# Fitting an antibody Fv to a RinA family phage transcriptional activator

This site poses a mixed chemical problem. Its helices present nonpolar side chains right beside glutamates, lysines and arginine, so a binder has to cover greasy patches without stranding charges away from water.

The target is a RinA family phage transcriptional activator from Garciella nitratireducens, possibly a single domain of it: MNNMYKKTIRLLGDYNAMKAHIQKLKRDIENIDYIGVSASSTEDTVSKTNKFYSAVENEVVDREKFVENTTKEIKRLELEVKNIDEAYKILSDKEKKVIKLKYFETNNNEWFKIAWKVGYSEQHCRRIRNHAVKKMEKVIFGK

The starting Fv is: VH: QVQLVQSGAEVKKPGASVKVSCETSGYTLRNFLISWVRQAPGHGLEWMGWINFKSGSTNYAQKLQGRVTMTTDTSTSTAYMELRSLRSDDTAVYYCARNDPITGSMKYWGQGTLVTVSS VL: DIQMTQSPSSVSASVGDRVTITCRASQGVGYFLAWFQHKPGKAPKLLIYAALLLHSGVPSRFSGSGSGTDFTLTISSLQPEDFATYYCQQNRQLPLTFGQGTRLEIK

Co-folded model of the target and the binder:
């Protein structure tokens, strides 16, 4: 119970980082130059497109392994983000506002600034956050 | 954003040749592959081959080997597909498409060019 | 050459139905599988790439699953605009090959 609550807080804190990482991984798939393995890629009747040149790392990499691993990681992160998004939907309007300001927006997530924006004390905002996290925990982890 | 614009419809007689152009725009500084895909009436999609836009290296579907030539003009950002010795069963809509660099998926497509070969 | 076989050849369904289309490769293609939607008079439209990943701008009711030889495209709640022919395509090796297509008809 306490362990899953702490995990939920950690997931919320990582929400923006996970979304950014998904976009970075998608760019990695889209931005590596496609060269095929040098002289073997264009006139050969055997498949020769399993190698490519990484412009960022300046290395030849296994295309098949790279696509497999990157696709799996994108899907894992997308599922984590989706679980948070679905849990967020069940929150009250007050809870949504506090969670959004604390964890989903990129700036000014200090409690006194949140309190100013929503019109409550810091203590009350923290209480709203704690109640929201308990609700979200049940949706994400099934308790 | 990437756009591919193809040349207009053509009507040809058997034995003639056709050359379809595909002008690319947007972020064209990267190396990429242009595929050509056709669809005959009542049939599915058929991959004809591709060309590496920068190097000009090609791979053609075996059934078209000897009848198809794909080229590029990097100065005009245009790819070309020429199909020779046309037959009535070459009547189709011809598409160009840009392959995604890593996954190989055809993310961007031209609008299609109808080529009619009438006997 | 890698042959791609789709099932079914056609399907009739109502708005709101869940529709599943399968694609089988004659040999393993890993995750190098794409799904396309093709409407008459328009260019094919990419739906799914790398077997699992939704292309930008494609509605979330579309999803892909599978790897290797067996793949599935699912439409979770069919909409009127989903009337089209659907193609899978392997892009692991040359020649690139499409499935024969699945025609989706709205009742």
């Amino acid at each position: 119970m306490n362990n899953m609550y702490k995990k939920t807080i950690r997931l919320l804190g990582d929400y923006n980082a996970m979304k950014a990482h998904i976009q970075k991984l998608k760019r990695d798939i889209e931005n590596i130059d496609y060269i095929g393995v040098s002289a073997s890629s264009t006139e050969d009747t055997v498949s020769k497109t399993n190698k490519f040149y990484s412009a960022v790392e300046n290395e030849v990499v296994d295309r098949e392994k790279f696509v497999e691993n990157t696709t799996k990681e994108i899907k894992r992160l997308e599922l984590e983000v989706k679980n948070i998004d679905e849990a967020y939907k069940i929150l009250s309007d007050k809870e949504k506002k506090v969670i959004k300001l604390k964890y989903f927006e990129t700036n000014n997530n200090e409690w006194f600034k949140i309190a100013w924006k929503v019109g409550y004390s810091e203590q009350h905002c923290r209480r709203i956050r704690n109640h929201a996290v308990k609700k979200m925990e049940k949706v994400i982890f099934g308790k | 954003q990437v756009q591919l614009v193809q040349s207009g419809a053509e009507v040809k007689k058997p034995g003639a040749s056709v050359k379809v152009s595909c002008e690319t725009s947007g972020y064209t500084l990267r190396n990429f592959l242009i595929s050509w895909v056709r669809q005959a009436p009542g049939h599915g999609l058929e991959w004809m081959g591709w060309i590496n836009f920068k190097s000009g290296s090609t791979n053609y579907a075996q059934k078209l080997q000897g009848r198809v030539t794909m080229t590029t003009d990097t100065s005009t950002s245009t790819a070309y597909m020429e199909l020779r010795s046309l037959r009535s069963d070459d009547t189709a809509v011809y598409y160009c498409a840009r392959n995604d660099p890593i996954t190989g998926s055809m993310k961007y497509w031209g609008q299609g060019t109808l080529v009619t070969v009438s006997s | 050459d890698i042959q791609m076989t789709q099932s079914p050849s056609s399907v009739s369904a109502s708005v709101g139905d869940r529709v599943t289309i399968t694609c089988r490769a004659s040999q393993g293609v890993g995750y190098f599988l794409a799904w396309f939607q093709h409407k008459p008079g328009k260019a094919p439209k990419l739906l799914i790439y790398a077997a699992l990943l939704l292309h930008s701008g494609v509605p979330s009711r579309f999803s892909g699953s599978g790897s290797g030889t067996d793949f599935t495209l699912t439409i979770s709640s069919l909409q009127p605009e989903d009337f089209a022919t659907y193609y899978c395509q392997q892009n692991r090796q040359l020649p690139l090959t499409f499935g024969q297509g699945t025609r989706l008809e709205i009742k």

All structures and binding effects here are computed rather than measured. H: and L: mark the binder's heavy and light chains, and unprefixed residues belong to the target. Numbering is sequential along each chain, not by an antibody scheme.

## L:Y31R

This substitution is predicted to be unfavorable for binding. L:Tyr31 in CDR-L1 rests against Glu68 and Lys72, whereas the arginine candidate cannot be placed reliably. Arginine could pair with Glu68, but a positive charge beside Lys72 may be unwelcome. The start remains the working design.

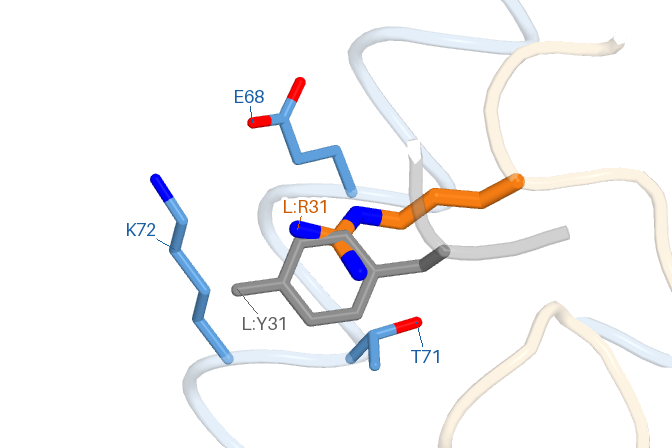
L:Y31R beside Glu68, Thr71 and Lys72, with the old side chain gray, the new one orange and target residues blue. Dashes in these pictures mark polar contacts in a single prediction; the text goes by what most predictions agree on, which may be fewer bonds.

## H:F32Y/L:Y31L

This pair improves predicted affinity. L:Leu31 keeps the Glu68 contact and trades Lys72 for Thr71. In CDR-H1, H:Tyr32 grazes Ile32, where phenylalanine had no steady contact. The pose shifts, moving H:Ile102 from Ile32 to Ile35. The overall fit may be better, but neither substitution can be credited alone. Both enter the working design.

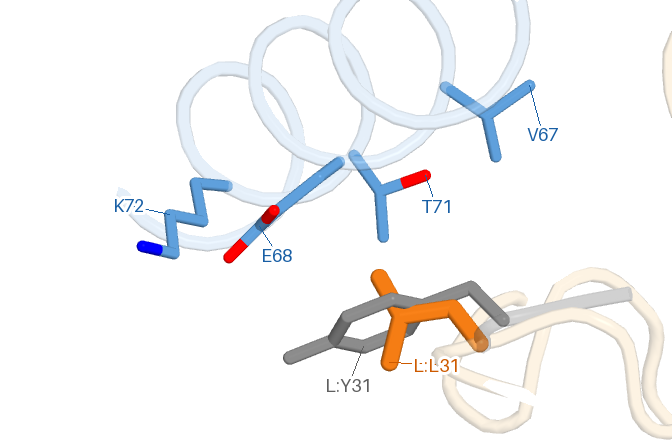
L:Y31L near Val67, Glu68, Thr71 and Lys72.

## L:Y49R/L:R92Y

With these installed, the Fv is expected to be a far inferior binder. Framework residue L:Tyr49 hydrogen-bonds to Glu30 and lies against it, while L:Arg92 in CDR-L3 forms a salt bridge with Glu64. Both glutamates have their partners replaced at once, and no dependable pose emerges to show which change matters. The pair is dropped.

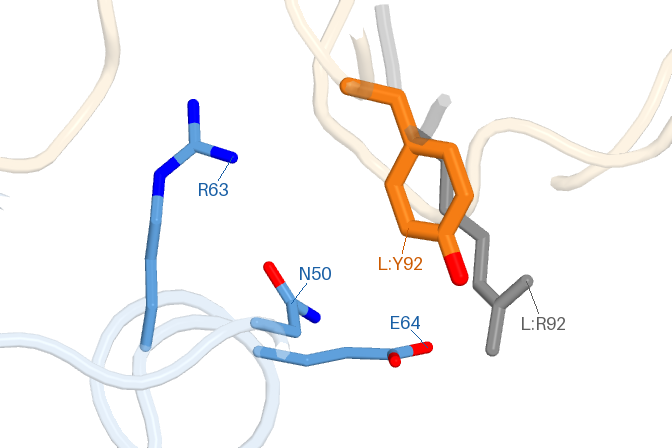
L:R92Y near Asn50, Arg63 and Glu64.

## H:N59W/L:Y49L

Against the working design, this candidate's modelled binding is inferior. Position H:59 in CDR-H2 makes no lasting contact as asparagine or tryptophan. L:Leu49 has no hydroxyl to offer Glu30 and loses touch with the target. The pose also moves, separating H:Pro101 from Ile32 and H:Ile102 from Ile35. Losing the tyrosine is a plausible cause, though not isolated. Neither substitution stays.

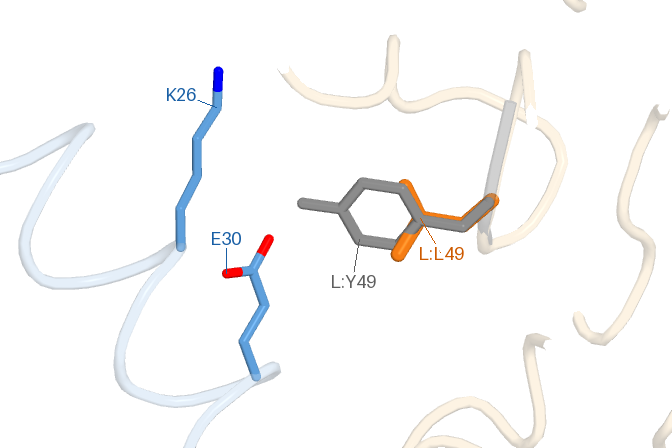
L:Y49L near Lys26 and Glu30.

## H:T103K

H:T103K is predicted to be strongly affinity-lowering. H:Thr103 in CDR-H3 nestles against Ile29, and the lysine version yields no trustworthy complex. A long, charged chain probably fits poorly on this nonpolar spot, even with Glu30 nearby. Threonine stays.

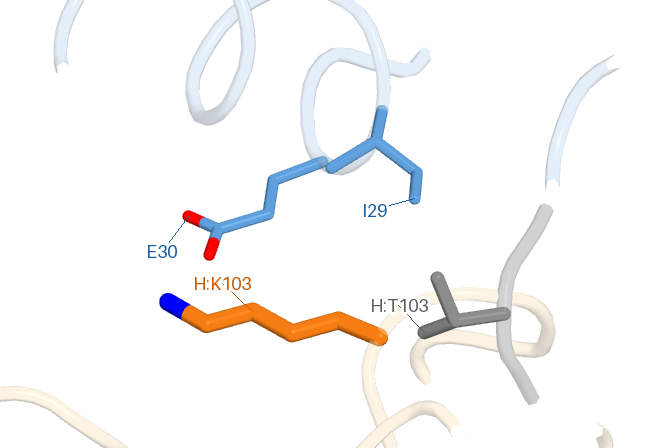
H:T103K, overlaid on the earlier design's pose, near Ile29 and Glu30.

## L:L53S

This substitution is computed to be very unfavorable for binding. L:Leu53 in CDR-L2 spans Thr71, Ile74 and Lys75; with serine, the pose becomes uncertain. The likely reason is that a small polar side chain cannot cover isoleucine and the hydrocarbon parts of its neighbors. Leucine is retained.

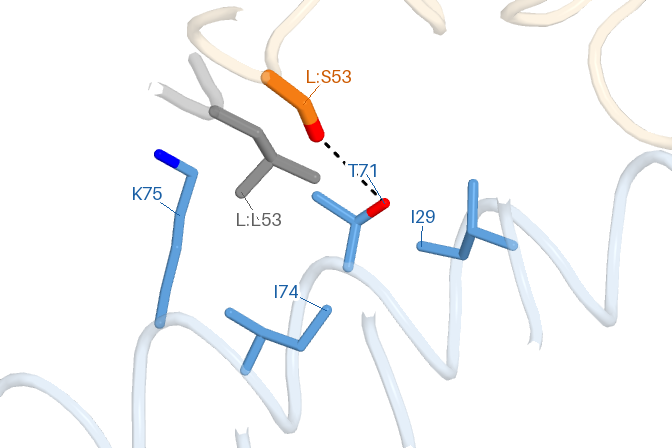
L:L53S near Ile29, Thr71, Ile74 and Lys75.

## L:F32L/L:L53Y

Together these weaken predicted affinity. In CDR-L1, L:Leu32 keeps the phenylalanine's contacts with Glu64 and Val67 but misses Arg63. L:Tyr53 holds Ile74, reaches Lys26 and Ile29, hydrogen-bonds to Thr71 and leaves Lys75.

In the shifted pose, L:Tyr49 exchanges its Glu30 hydrogen bond for one to the Lys26 backbone, L:Leu31 moves from Glu68 to Val67, and L:Leu52 loses Thr71. The larger ring may be displacing its neighbors, so new contacts come at the cost of old ones. The working design stands.

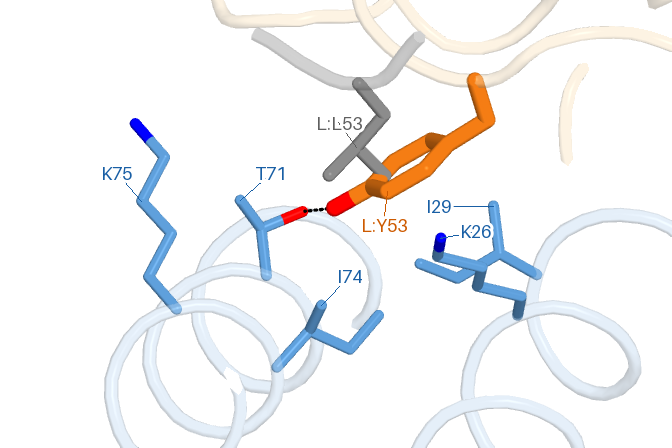
L:L53Y among Lys26, Ile29, Thr71, Ile74 and Lys75.

## H:P101A/L:L31I

With this pair, the Fv is expected to be a much poorer binder. Beforehand, H:Pro101 in CDR-H3 touches Ile32 and Thr42, and L:Leu31 touches Glu68 and Thr71. Afterwards there is no reliable pose. Alanine offers less surface, and isoleucine branches closer to the backbone than leucine; either could be responsible. Both are discarded.

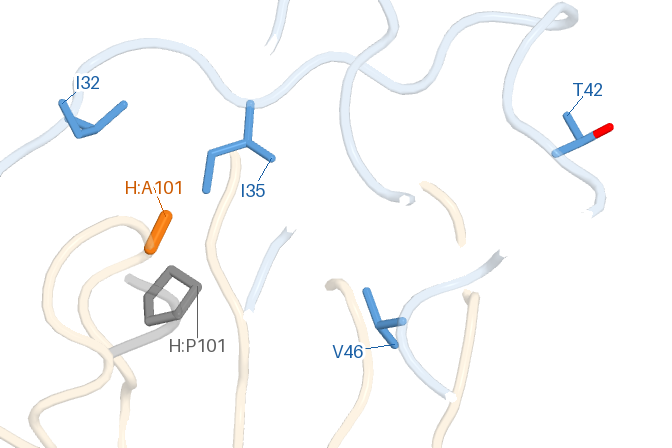
H:P101A near Ile32, Ile35, Thr42 and Val46.

## H:G104Y

Compared with the working design, this candidate's predicted binding is superior. H:Gly104 in CDR-H3 only brushes Arg63, whereas tyrosine packs against it. An aromatic ring suits arginine's hydrocarbon stem and flat guanidinium group, which probably explains the gain. The credit belongs to this lone substitution, and it joins the working design.

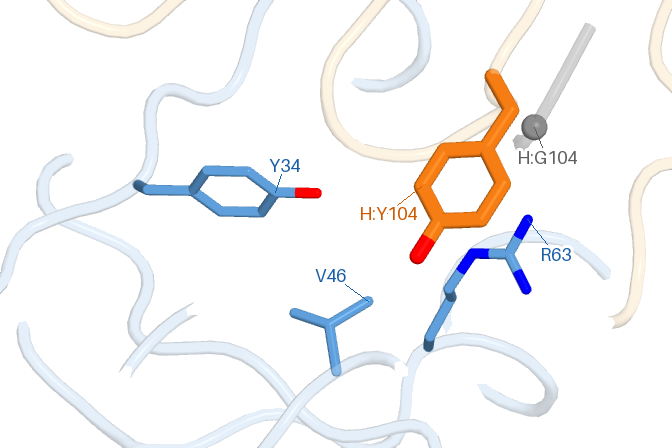
H:G104Y near Tyr34, Val46 and Arg63.

## H:D100N/H:P101L

This candidate is predicted to be roughly affinity-preserving. H:Asp100 sits against the like-charged Glu30, while neutral asparagine hydrogen-bonds to the Ile29 and Glu30 backbone. H:Leu101 leaves proline's partner Ile32 for Asp33, Val37 and Glu43.

As the pose shifts, H:Asn31 bonds to Glu43 and H:Arg98 pairs with Asp33, but the salt bridge from H:Lys107 to Glu30 disappears. Gains and losses seem to cancel, and the pair is not adopted.

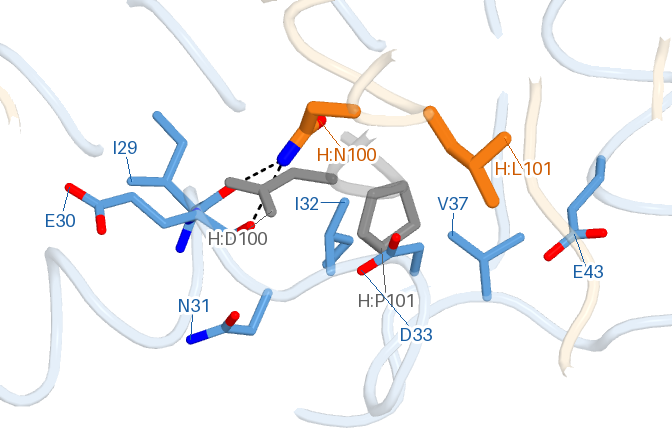
H:D100N/H:P101L near Ile29, Glu30, Ile32, Asp33, Val37 and Glu43.

## H:K107L

H:K107L is modelled as unfavorable for binding. Replacing this CDR-H3 lysine removes the Glu30 salt bridge, and leucine finds no steady partner. A new contact between H:Trp50 and Ser47 does not compensate. The positive charge appears useful, perhaps especially with H:Asp100 so close to Glu30, and lysine is kept.

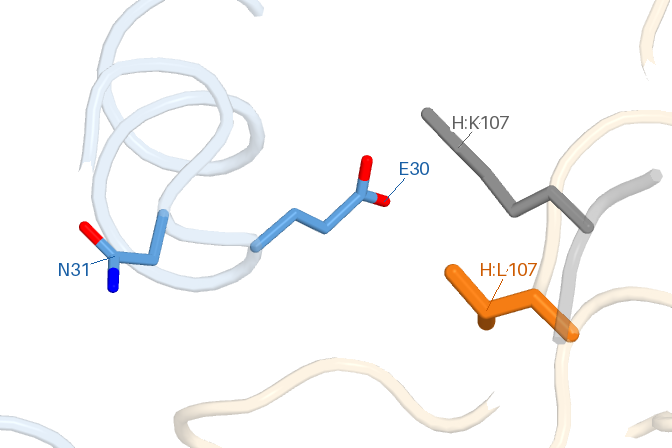
H:K107L near Glu30 and Asn31.

## H:N31Q/L:F32W

These sharply weaken predicted affinity. H:Asn31 in CDR-H1 has no persistent contact, while L:Phe32 sits against Arg63, Glu64 and Val67. The candidate cannot be positioned with confidence. Tryptophan may be too bulky for that spot, although the glutamine cannot be cleared. Neither is carried forward.

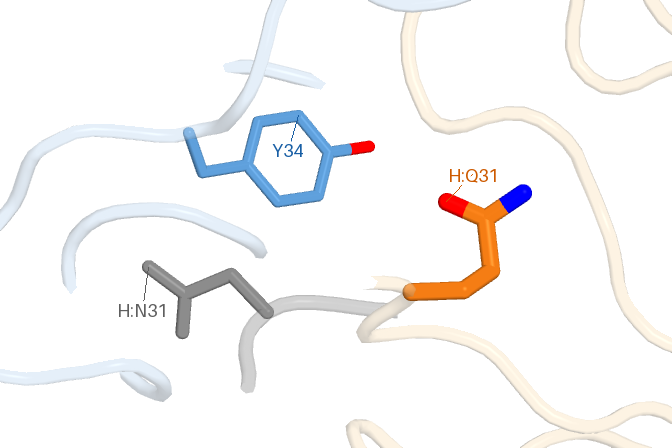
H:N31Q, overlaid on the earlier design's pose, near Tyr34.

## H:P101L/L:F32L

With both installed, the Fv is expected to be a superior binder. H:Leu101 keeps proline's Ile32 contact and adds Asn31 and Glu43. L:Leu32 covers Arg63, Glu64 and Val67, just as phenylalanine did. H:Thr103 gains a backbone-to-backbone hydrogen bond with Ile29, and the L:Gly30 backbone bonds to Glu64, suggesting that both loops settle more closely.

Each substitution has appeared with a different partner without a gain, so context seems to matter. Both enter the working design.

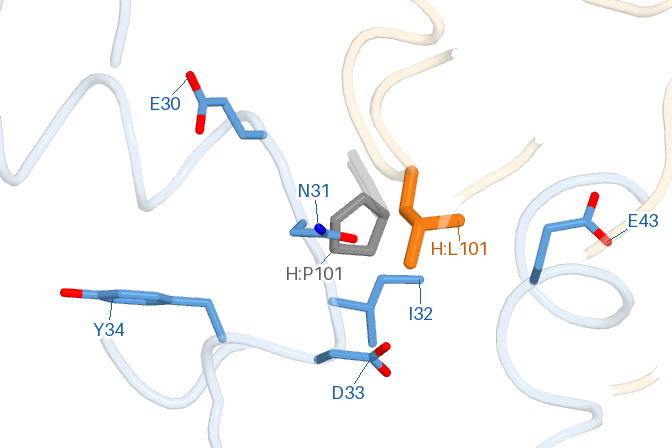
H:P101L near Glu30, Asn31, Ile32, Asp33 and Glu43.

## L:L31F

This candidate's computed binding is about level with the working design's. Phenylalanine keeps leucine's contacts with Glu68 and Thr71 and adds Lys72. Extra coverage here apparently buys little, so leucine stays.

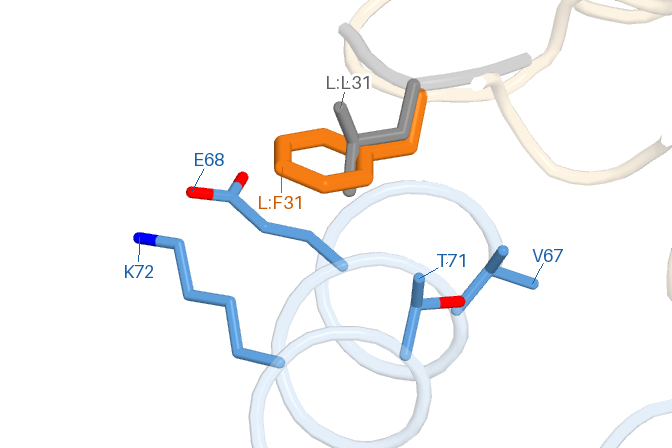
L:L31F near Val67, Glu68, Thr71 and Lys72.

## H:Y104F/L:L31G

The pair is predicted to be approximately affinity-preserving. H:Phe104 remains on Arg63 and also meets Val46 and Ser47, suggesting that the ring matters more than the hydroxyl. L:Gly31 loses Thr71 and only skims Glu68, which gains a hydrogen bond from L:Ser67. These effects may offset each other, and the working design is unchanged.

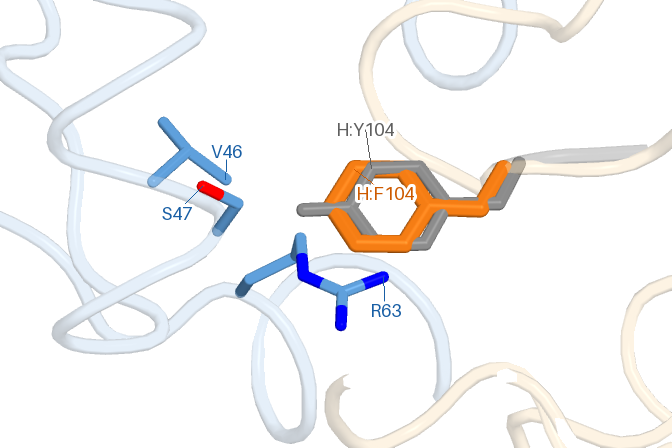
H:Y104F near Val46, Ser47 and Arg63.

## H:R30Y/L:R92V

This pair is modelled as about neutral for binding. In CDR-H1, H:Tyr30 lies against Asn31 and Tyr34, where arginine only grazed Asn31 and Asp33. L:Val92 retains the backbone hydrogen bond to Arg63 but gives up the packing and salt bridge with Glu64. Either that bridge contributes little or the tyrosine makes up for it. Neither substitution is kept.

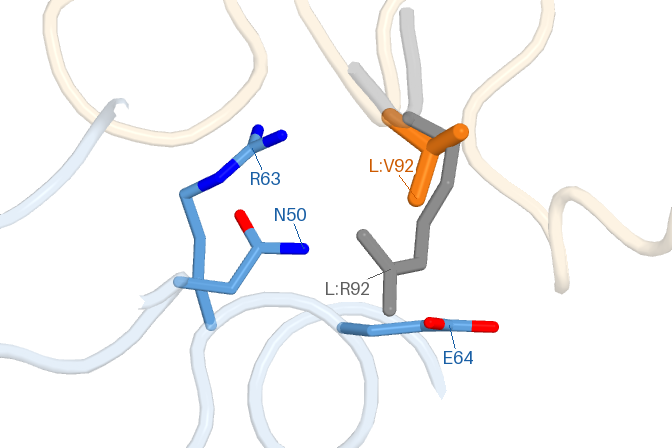
L:R92V near Asn50, Arg63 and Glu64.

## The final design

The best design overall carries H:F32Y/H:P101L/H:G104Y/L:Y31L/L:F32L. It is predicted to bind far better than the start, with a confidently modelled interface.

Its sequence is: VH: QVQLVQSGAEVKKPGASVKVSCETSGYTLRNYLISWVRQAPGHGLEWMGWINFKSGSTNYAQKLQGRVTMTTDTSTSTAYMELRSLRSDDTAVYYCARNDLITYSMKYWGQGTLVTVSS VL: DIQMTQSPSSVSASVGDRVTITCRASQGVGLLLAWFQHKPGKAPKLLIYAALLLHSGVPSRFSGSGSGTDFTLTISSLQPEDFATYYCQQNRQLPLTFGQGTRLEIK

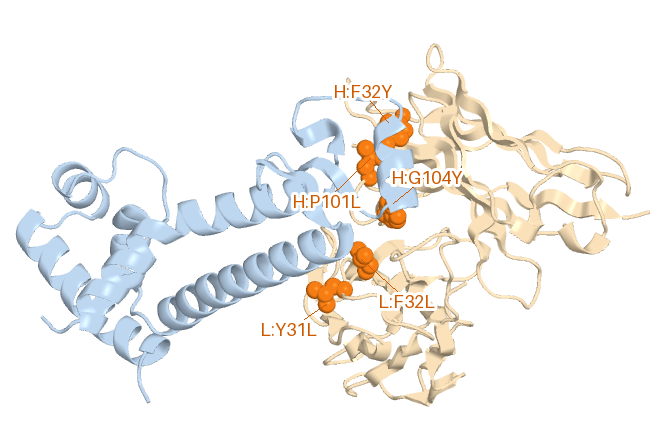
The final complex, with the target pale blue, the binder pale orange and side chains that differ from the start as orange spheres.

## What this target wants

In CDR-H3, the predictions favor nonpolar packing from H:Leu101 and H:Ile102 around Ile29, Asn31, Ile32 and Phe52, with compact threonine at H:103. They also favor an aromatic ring at H:104 against Arg63 and a positive charge at H:107 for Glu30. The backbones of H:Ile102, L:Asn91 and L:Arg92 all hydrogen-bond to Arg63, making it a focal point of the interface.

On the light chain, they favor medium-sized hydrophobic side chains: L:Leu32 over Arg63, Glu64 and Val67, and L:Leu53 over Thr71, Ile74 and Lys75. Position L:31 accepts leucine or phenylalanine, and even glycine alongside H:Y104F. L:Tyr49 looks worth keeping, although it is never replaced alone and is not among the final contacts.

The clearest things to avoid are lysine at H:103, serine at L:53, arginine at L:31 and leucine at H:107. Alanine at H:101, isoleucine at L:31, tryptophan at L:32, and tyrosine at L:53 or L:92 are suspect, but appear only in pairs.